# Substitutions in a nanobody against a cupredoxin domain

A site built from loops that mix charged and hydrophobic side chains poses an awkward problem: a binder has to cover the greasy groups without stranding the charges away from water or a partner. Here the target was a cupredoxin domain-containing protein from Sphingomonadaceae, and the binder was a 125-residue nanobody. All structures and binding effects below were computed, not measured.

Target sequence: MAWSRAIAHVSVAAVLFAVTGEAAGESVSGRQSRTFTIVIDKMAFGSASPDLRVGDAVVWINRDLFRHTATALDKSFDVDLEPGKSARITLTRPGVIAFVCRYHPGMKGKLQVHERR

Starting nanobody: QVQLQESGGGLVQAGGSLRLSCAASGHILGIYQAGWFRQAPGKEREFVGAILGSDGRTSYADSVKDRFTISRDNAKNTVYLEMNNLKPEDTAVYYCAARVVIPVGGKPSVSDGYWGQGTQVTVSS

The two are predicted to dock like this:
Amino acid sequence: MAWSRAIAHVSVAAVLFAVTGEAAGESVSGRQSRTFTIVIDKMAFGSASPDLRVGDAVVWINRDLFRHTATALDKSFDVDLEPGKSARITLTRPGVIAFVCRYHPGMKGKLQVHERR
Amino acid sequence: QVQLQESGGGLVQAGGSLRLSCAASGHILGIYQAGWFRQAPGKEREFVGAILGSDGRTSYADSVKDRFTISRDNAKNTVYLEMNNLKPEDTAVYYCAARVVIPVGGKPSVSDGYWGQGTQVTVSS
């Protein structure tokens, strides 16, 4: 991305992926927790993976020059992102989770979260 | 190549005003989004405000809301930051950032972000 190339001193959030808690013994249920990324760009939420499950992480990345939130209507997550920032959540509930940006009416999305198994 | 050129920085007394300009040049079709960021010594760069090129809608950091105004002149591909009632805590290097519309394979496309070199604003007590 031209951001990192243009200015070497840009300290826009470093996205750190910390994978904690995956023990070697969890493979019996068929899969490990995964991390997925949703990019906010052009005043819109990027597409969510259809494979999300409880225990997976979502990293929200704001590529706009506008402040955005990803706020779940069921209150299961609320991230507030200044331009260029990112945040990580862990999915805790199965089902269809609708979310909005609190600053921009009409910015909406849904996550389809499957049960862990 | 797309370049951003900043101007208007300098020294000003507390309570004063200053206007920064950011002109975009190159083979661009227009400004998609533009914004201002600032970095004080020992602090992370922080968002100041932004403007959409299409409709002029703006967004501001809480710390500058009601004191700073962003505007644009689409004919000149230029974005402005009008800073009023300046305070010593506004002292920082101010950076312009913009995403522009460029032709890619004959189609308009929104670029990655470009950054200016920064301009120093110093507010004396």

Each mutant was made from the running best, initially the starting design. Substitutions are all in the nanobody, numbered sequentially rather than by an antibody scheme.

## Q33E/R57K

Predicted binding by the Q33E/R57K mutant trailed that of the starting design. It placed an acid in CDR1 and exchanged one base for another in CDR2. Neither design had a reliable placement on the target, so contacts could not explain the difference.

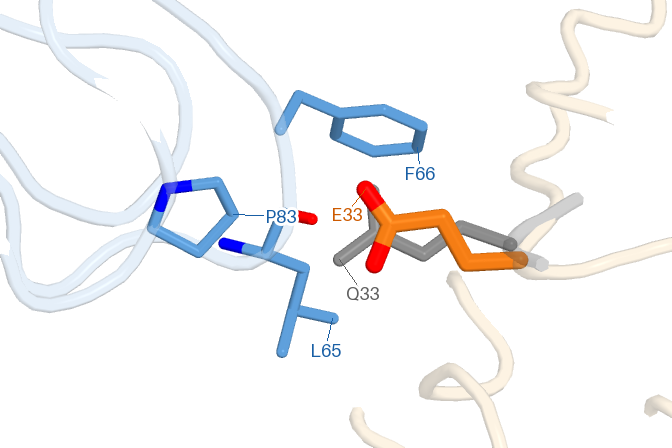
Q33E near target L65, F66 and P83, with the old binder overlaid on the new pose, the old side chain gray, the new one orange and target residues blue. Here and below, any dashes link polar atoms that lie close in one sampled model; the description keeps to bonds found in a majority of the models.

## L52W/D112F

What L52W/D112F did to modelled binding, relative to the running best, was reduce it. The added aromatics in CDR2 and CDR3 offered more hydrophobic surface, but the binding geometry remained uncertain.

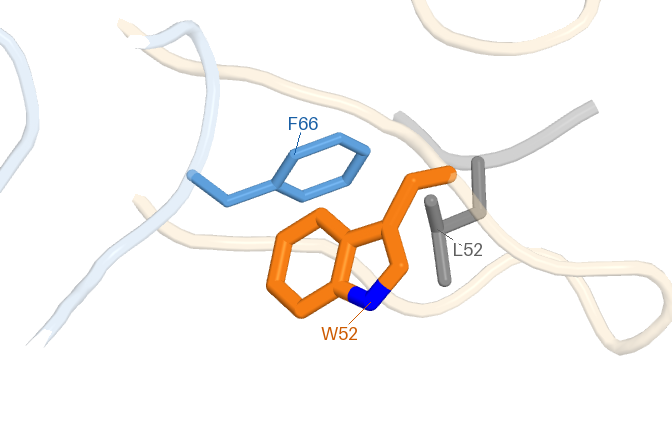
L52W with target F66, the old binder overlaid on the new pose.

## G35I/L52F

One would expect the G35I/L52F mutant to bind more weakly than the running best. It added bulk to CDR1 and CDR2, again without a trustworthy interface to interpret. The starting design stayed.

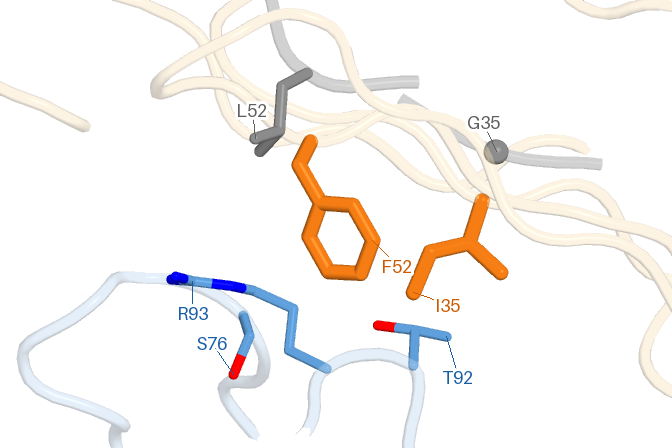
G35I/L52F with target S76, T92 and R93, the old binder overlaid on the new pose.

## G53M

What G53M did, basically, was boost predicted binding greatly, and it became the running best. The nanobody now had a defined pose, yet M53 in CDR2 made no consistent contact with the target. Replacing a flexible glycine may have restricted the loop to a useful shape, though the contacts could not establish this.

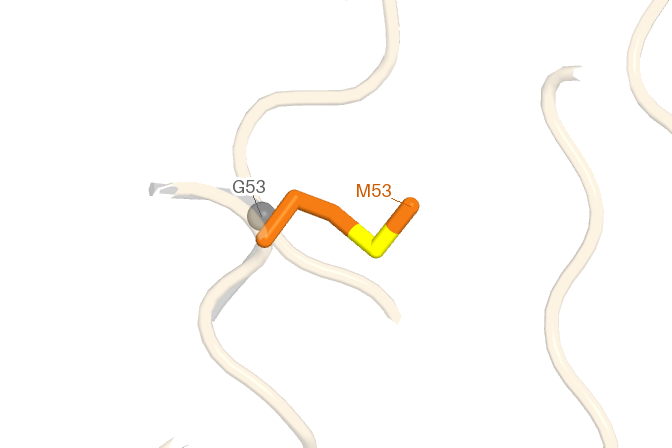
G53M, the old binder overlaid on the new pose, with no target residue close enough to draw.

## L52I

Computed binding by the L52I mutant fell far behind that of the running best. L52 in CDR2 had rested against target F66, and with isoleucine the pose became uncertain. Since the two are hydrophobic isomers, shape probably mattered: isoleucine branches closer to the backbone.

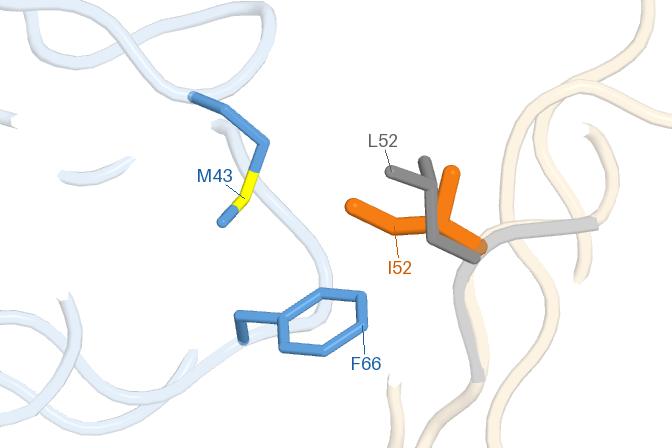
L52I with target M43 and F66.

## R57S

The predicted effect of R57S on binding was to improve it, and the substitution was kept. In CDR2, R57 had grazed target M43 and F66, whereas serine grazed only F66. The pose shifted, bringing framework F47 against target E82 and ending a close approach between the positive charges of nanobody R99 and target R63. The benefit plausibly came from this added packing and reduced repulsion elsewhere.

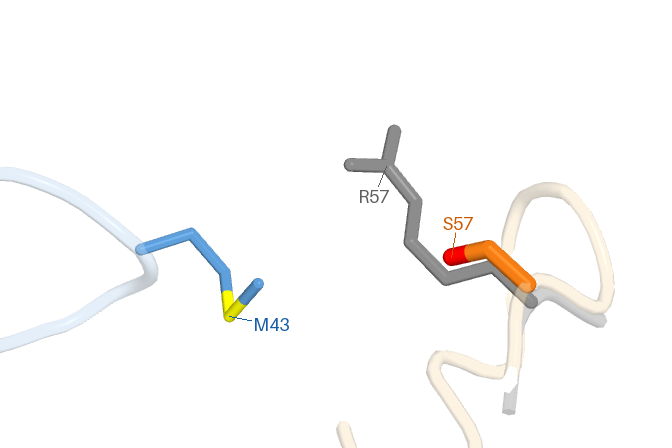
R57S with target M43.

## G35I/S57N

One would expect G35I/S57N to bind far more weakly than the running best. Nanobody G35 and S57 had lightly touched target L65 and F66, respectively, and the mutant could not be placed reliably. Either larger side chain might have crowded that hydrophobic pair.

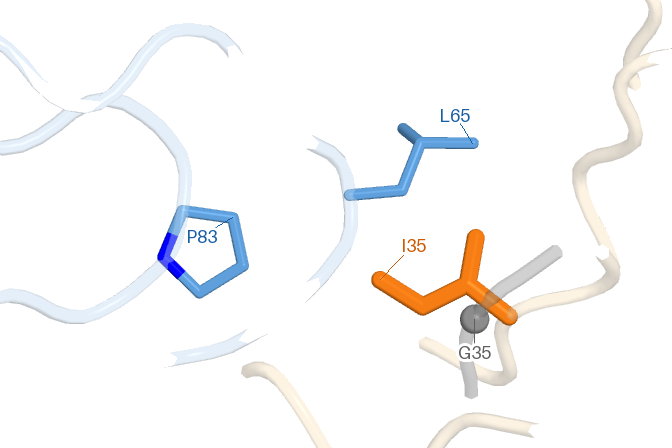
G35I with target L65 and P83.

## Q33R

What Q33R did was sharply reduce predicted binding. Q33 in CDR1 had packed against target D64, L65 and F66 and hydrogen-bonded to the L65 backbone. With arginine, no dependable pose remained. Despite the nearby acid, a longer, charged side chain apparently could not reproduce the neutral amide's fit.

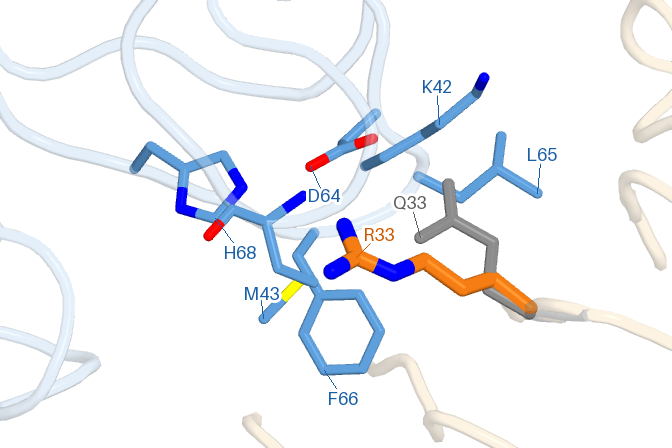
Q33R overlaid on the earlier pose, among target residues including D64, L65 and F66.

## L52W/A98L

Modelled binding by the L52W/A98L mutant trailed that of the running best by a wide margin. Nanobody L52 had packed against target F66, while A98 in CDR3 had just reached target L65. The pose lost definition, perhaps through excess bulk, although the two effects could not be separated.

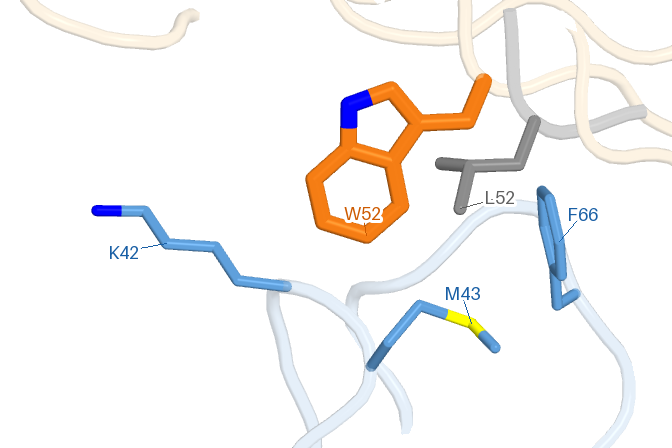
L52W with target K42, M43 and F66.

## P103L/D112P

What P103L/D112P did to computed binding was improve it, and both substitutions were carried forward. Neither CDR3 position contacted the target steadily before or after, so the contacts left the gain unexplained. Relocating a proline and removing a charge might have altered the loop's preferred conformation.

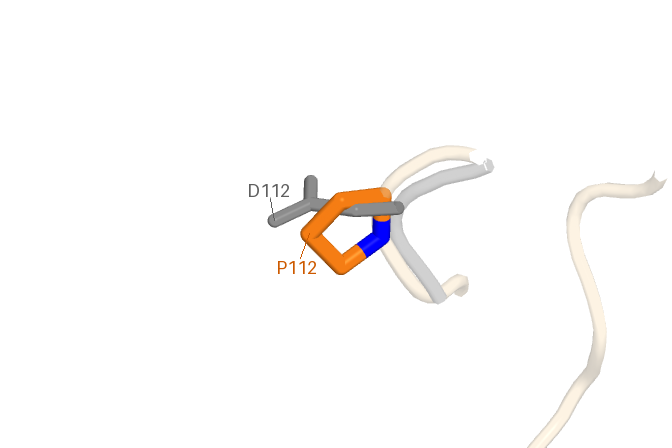
D112P, with no target residue close enough to draw.

## Y32R

One would expect the Y32R mutant to hold the target much less tightly than the running best. Y32 in CDR1 had lain against target K42 and hydrogen-bonded to its backbone, whereas arginine only brushed target M43. Nanobody Q33 also lost its packing against target D64 and L65 and its bond to the L65 backbone.

New hydrogen bonds joined Q33 to target D64 and the nanobody's Y60 backbone to target R67, which also formed a salt bridge with nanobody D62. These polar gains apparently did not repay the lost fit.

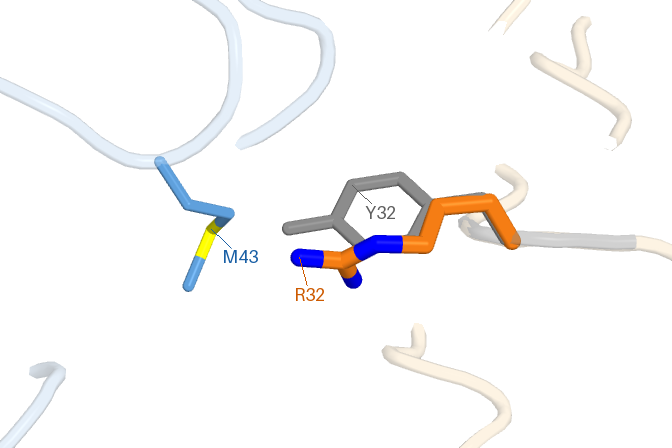
Y32R with target M43, the old binder overlaid on the new pose.

## S59W

S59W, in short, cut predicted binding severely. The small S59 in CDR2 had sat against target F66, and the tryptophan mutant had no reliable orientation. An indole was probably too large for the space beside that ring.

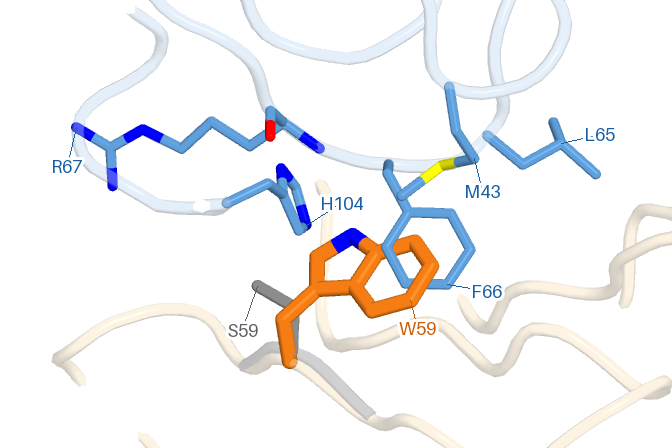
S59W overlaid on the earlier pose, among target residues including L65, F66 and R67.

## Q33R/T58F

Predicted binding by Q33R/T58F lagged far behind that of the running best. Nanobody Q33 had engaged target D64 through F66, and T58 in CDR2 had skimmed F66. The mutant's placement was uncertain. Q33R had been damaging alone and could account for the loss, leaving the effect of T58F unknown.

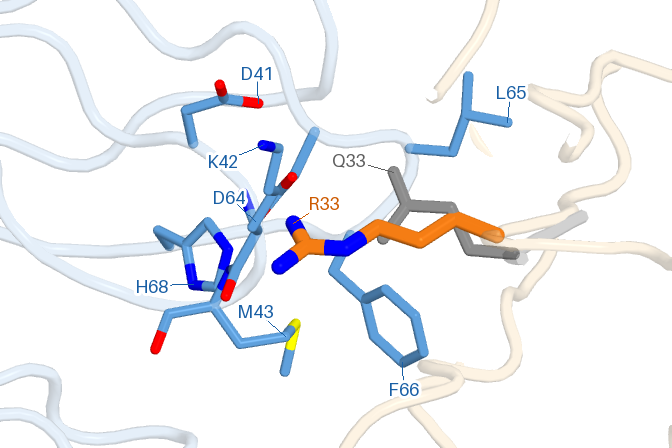
Q33R overlaid on the earlier pose, among target residues including D41, D64, L65 and F66.

## Y32G/A50S

The modelled effect of Y32G/A50S on binding was to reduce it greatly. It removed the ring that had met target K42 and added a hydroxyl to A50 in CDR2, which had packed against target F66. Either change could have caused the accompanying loss of a defined pose.

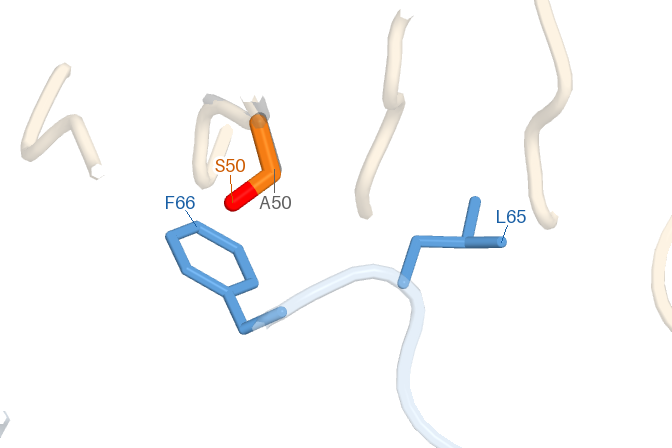
A50S overlaid on the earlier pose, with target L65 and F66.

## S59G/G113P

One would expect S59G/G113P to bind more tightly than the running best, which it replaced. Glycine at nanobody position 59 kept only a glancing contact with target F66. In CDR3, G113 had lacked a steady partner, but proline packed against target L65. Added hydrophobic contact, a stiffer loop or more room for F66 could each have helped, as neither substitution was tested alone.

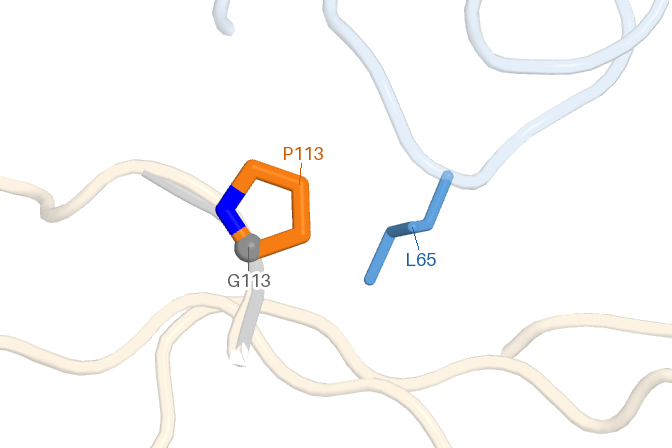
G113P with target L65.

## G35Y/T58V

What G35Y/T58V did, basically, was weaken computed binding drastically. Light contacts from nanobody G35 to target L65 and from T58 to target F66 gave way to an uncertain pose. Every mutant enlarging G35 had fared worse, suggesting limited room there, although each carried a second substitution.

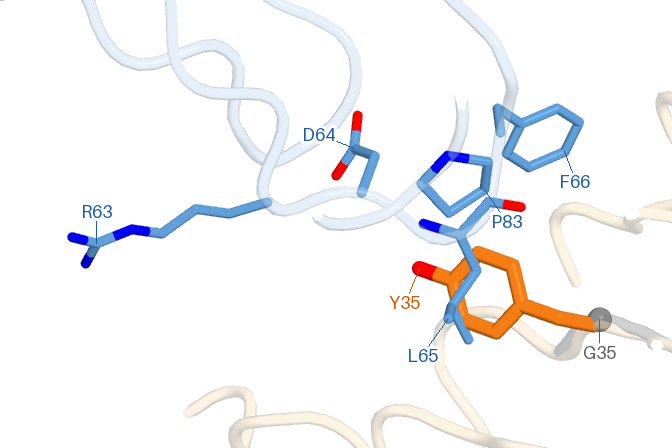
G35Y overlaid on the earlier pose, among target residues including L65, F66 and P83.

## A50G

Predicted binding by the A50G mutant trailed that of the running best. Nanobody A50 had packed against target F66, whereas glycine only brushed target L65 and F66. The alanine methyl probably filled a small but useful space.

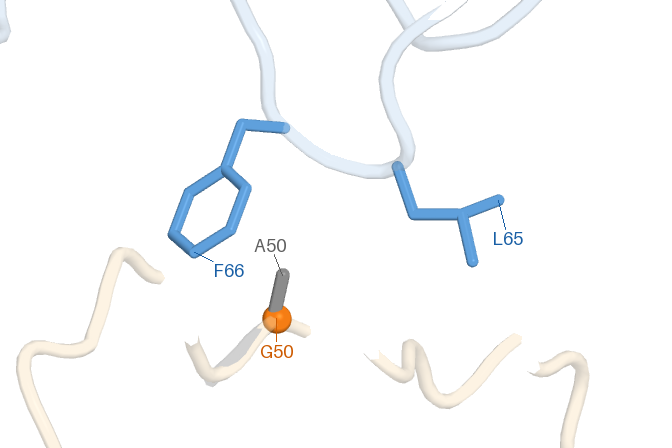
A50G with target L65 and F66.

## The resulting design

The best design overall was G53M/R57S/S59G/P103L/D112P/G113P. It was predicted to bind far better than the start, with a confidently modelled interface.

Final sequence: QVQLQESGGGLVQAGGSLRLSCAASGHILGIYQAGWFRQAPGKEREFVGAILMSDGSTGYADSVKDRFTISRDNAKNTVYLEMNNLKPEDTAVYYCAARVVILVGGKPSVSPPYWGQGTQVTVSS

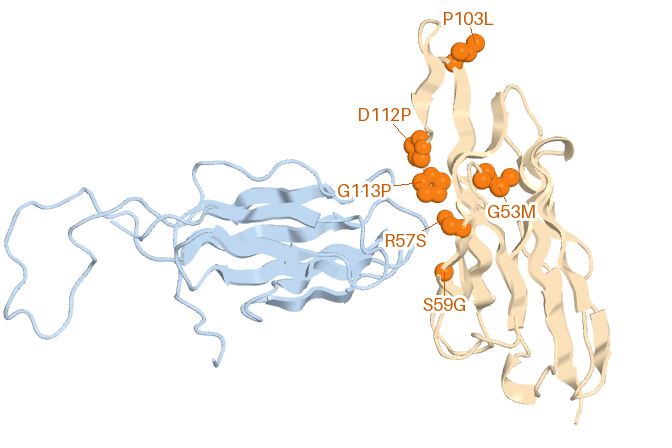
The whole final complex, with the target pale blue, the nanobody pale orange and side chains that differ from the start as orange spheres.

## What this target wants from a binder

The predictions favored a close fit around target L65 and F66. Nanobody F37, A97, R99 and P113 packed against L65, while A50 and L52 met F66. Q33 contacted both and hydrogen-bonded to the L65 backbone. The preferred side chains were a neutral amide at 33, a methyl at 50 and leucine rather than its isomer at 52.

Around this center, nanobody Y32 and V110 supplied aromatic and aliphatic packing against target K42. Framework F47 lay against target R67, E82 and P83, with F37 also reaching P83. Nanobody R99 provided the matching positive charge, forming salt bridges with target D41 and D64 and a hydrogen bond to the R63 backbone. Positions 37, 47, 97, 99 and 110 were never varied, so their roles rested on modelled contacts alone.

The predictions also favored methionine at 53 and the L103/P112 pair, none in steady contact with the target, along with small residues at 57 and 59. They argued against arginine at 32 or 33, against trimming A50 and, more tentatively, against adding bulk at 35 or 52.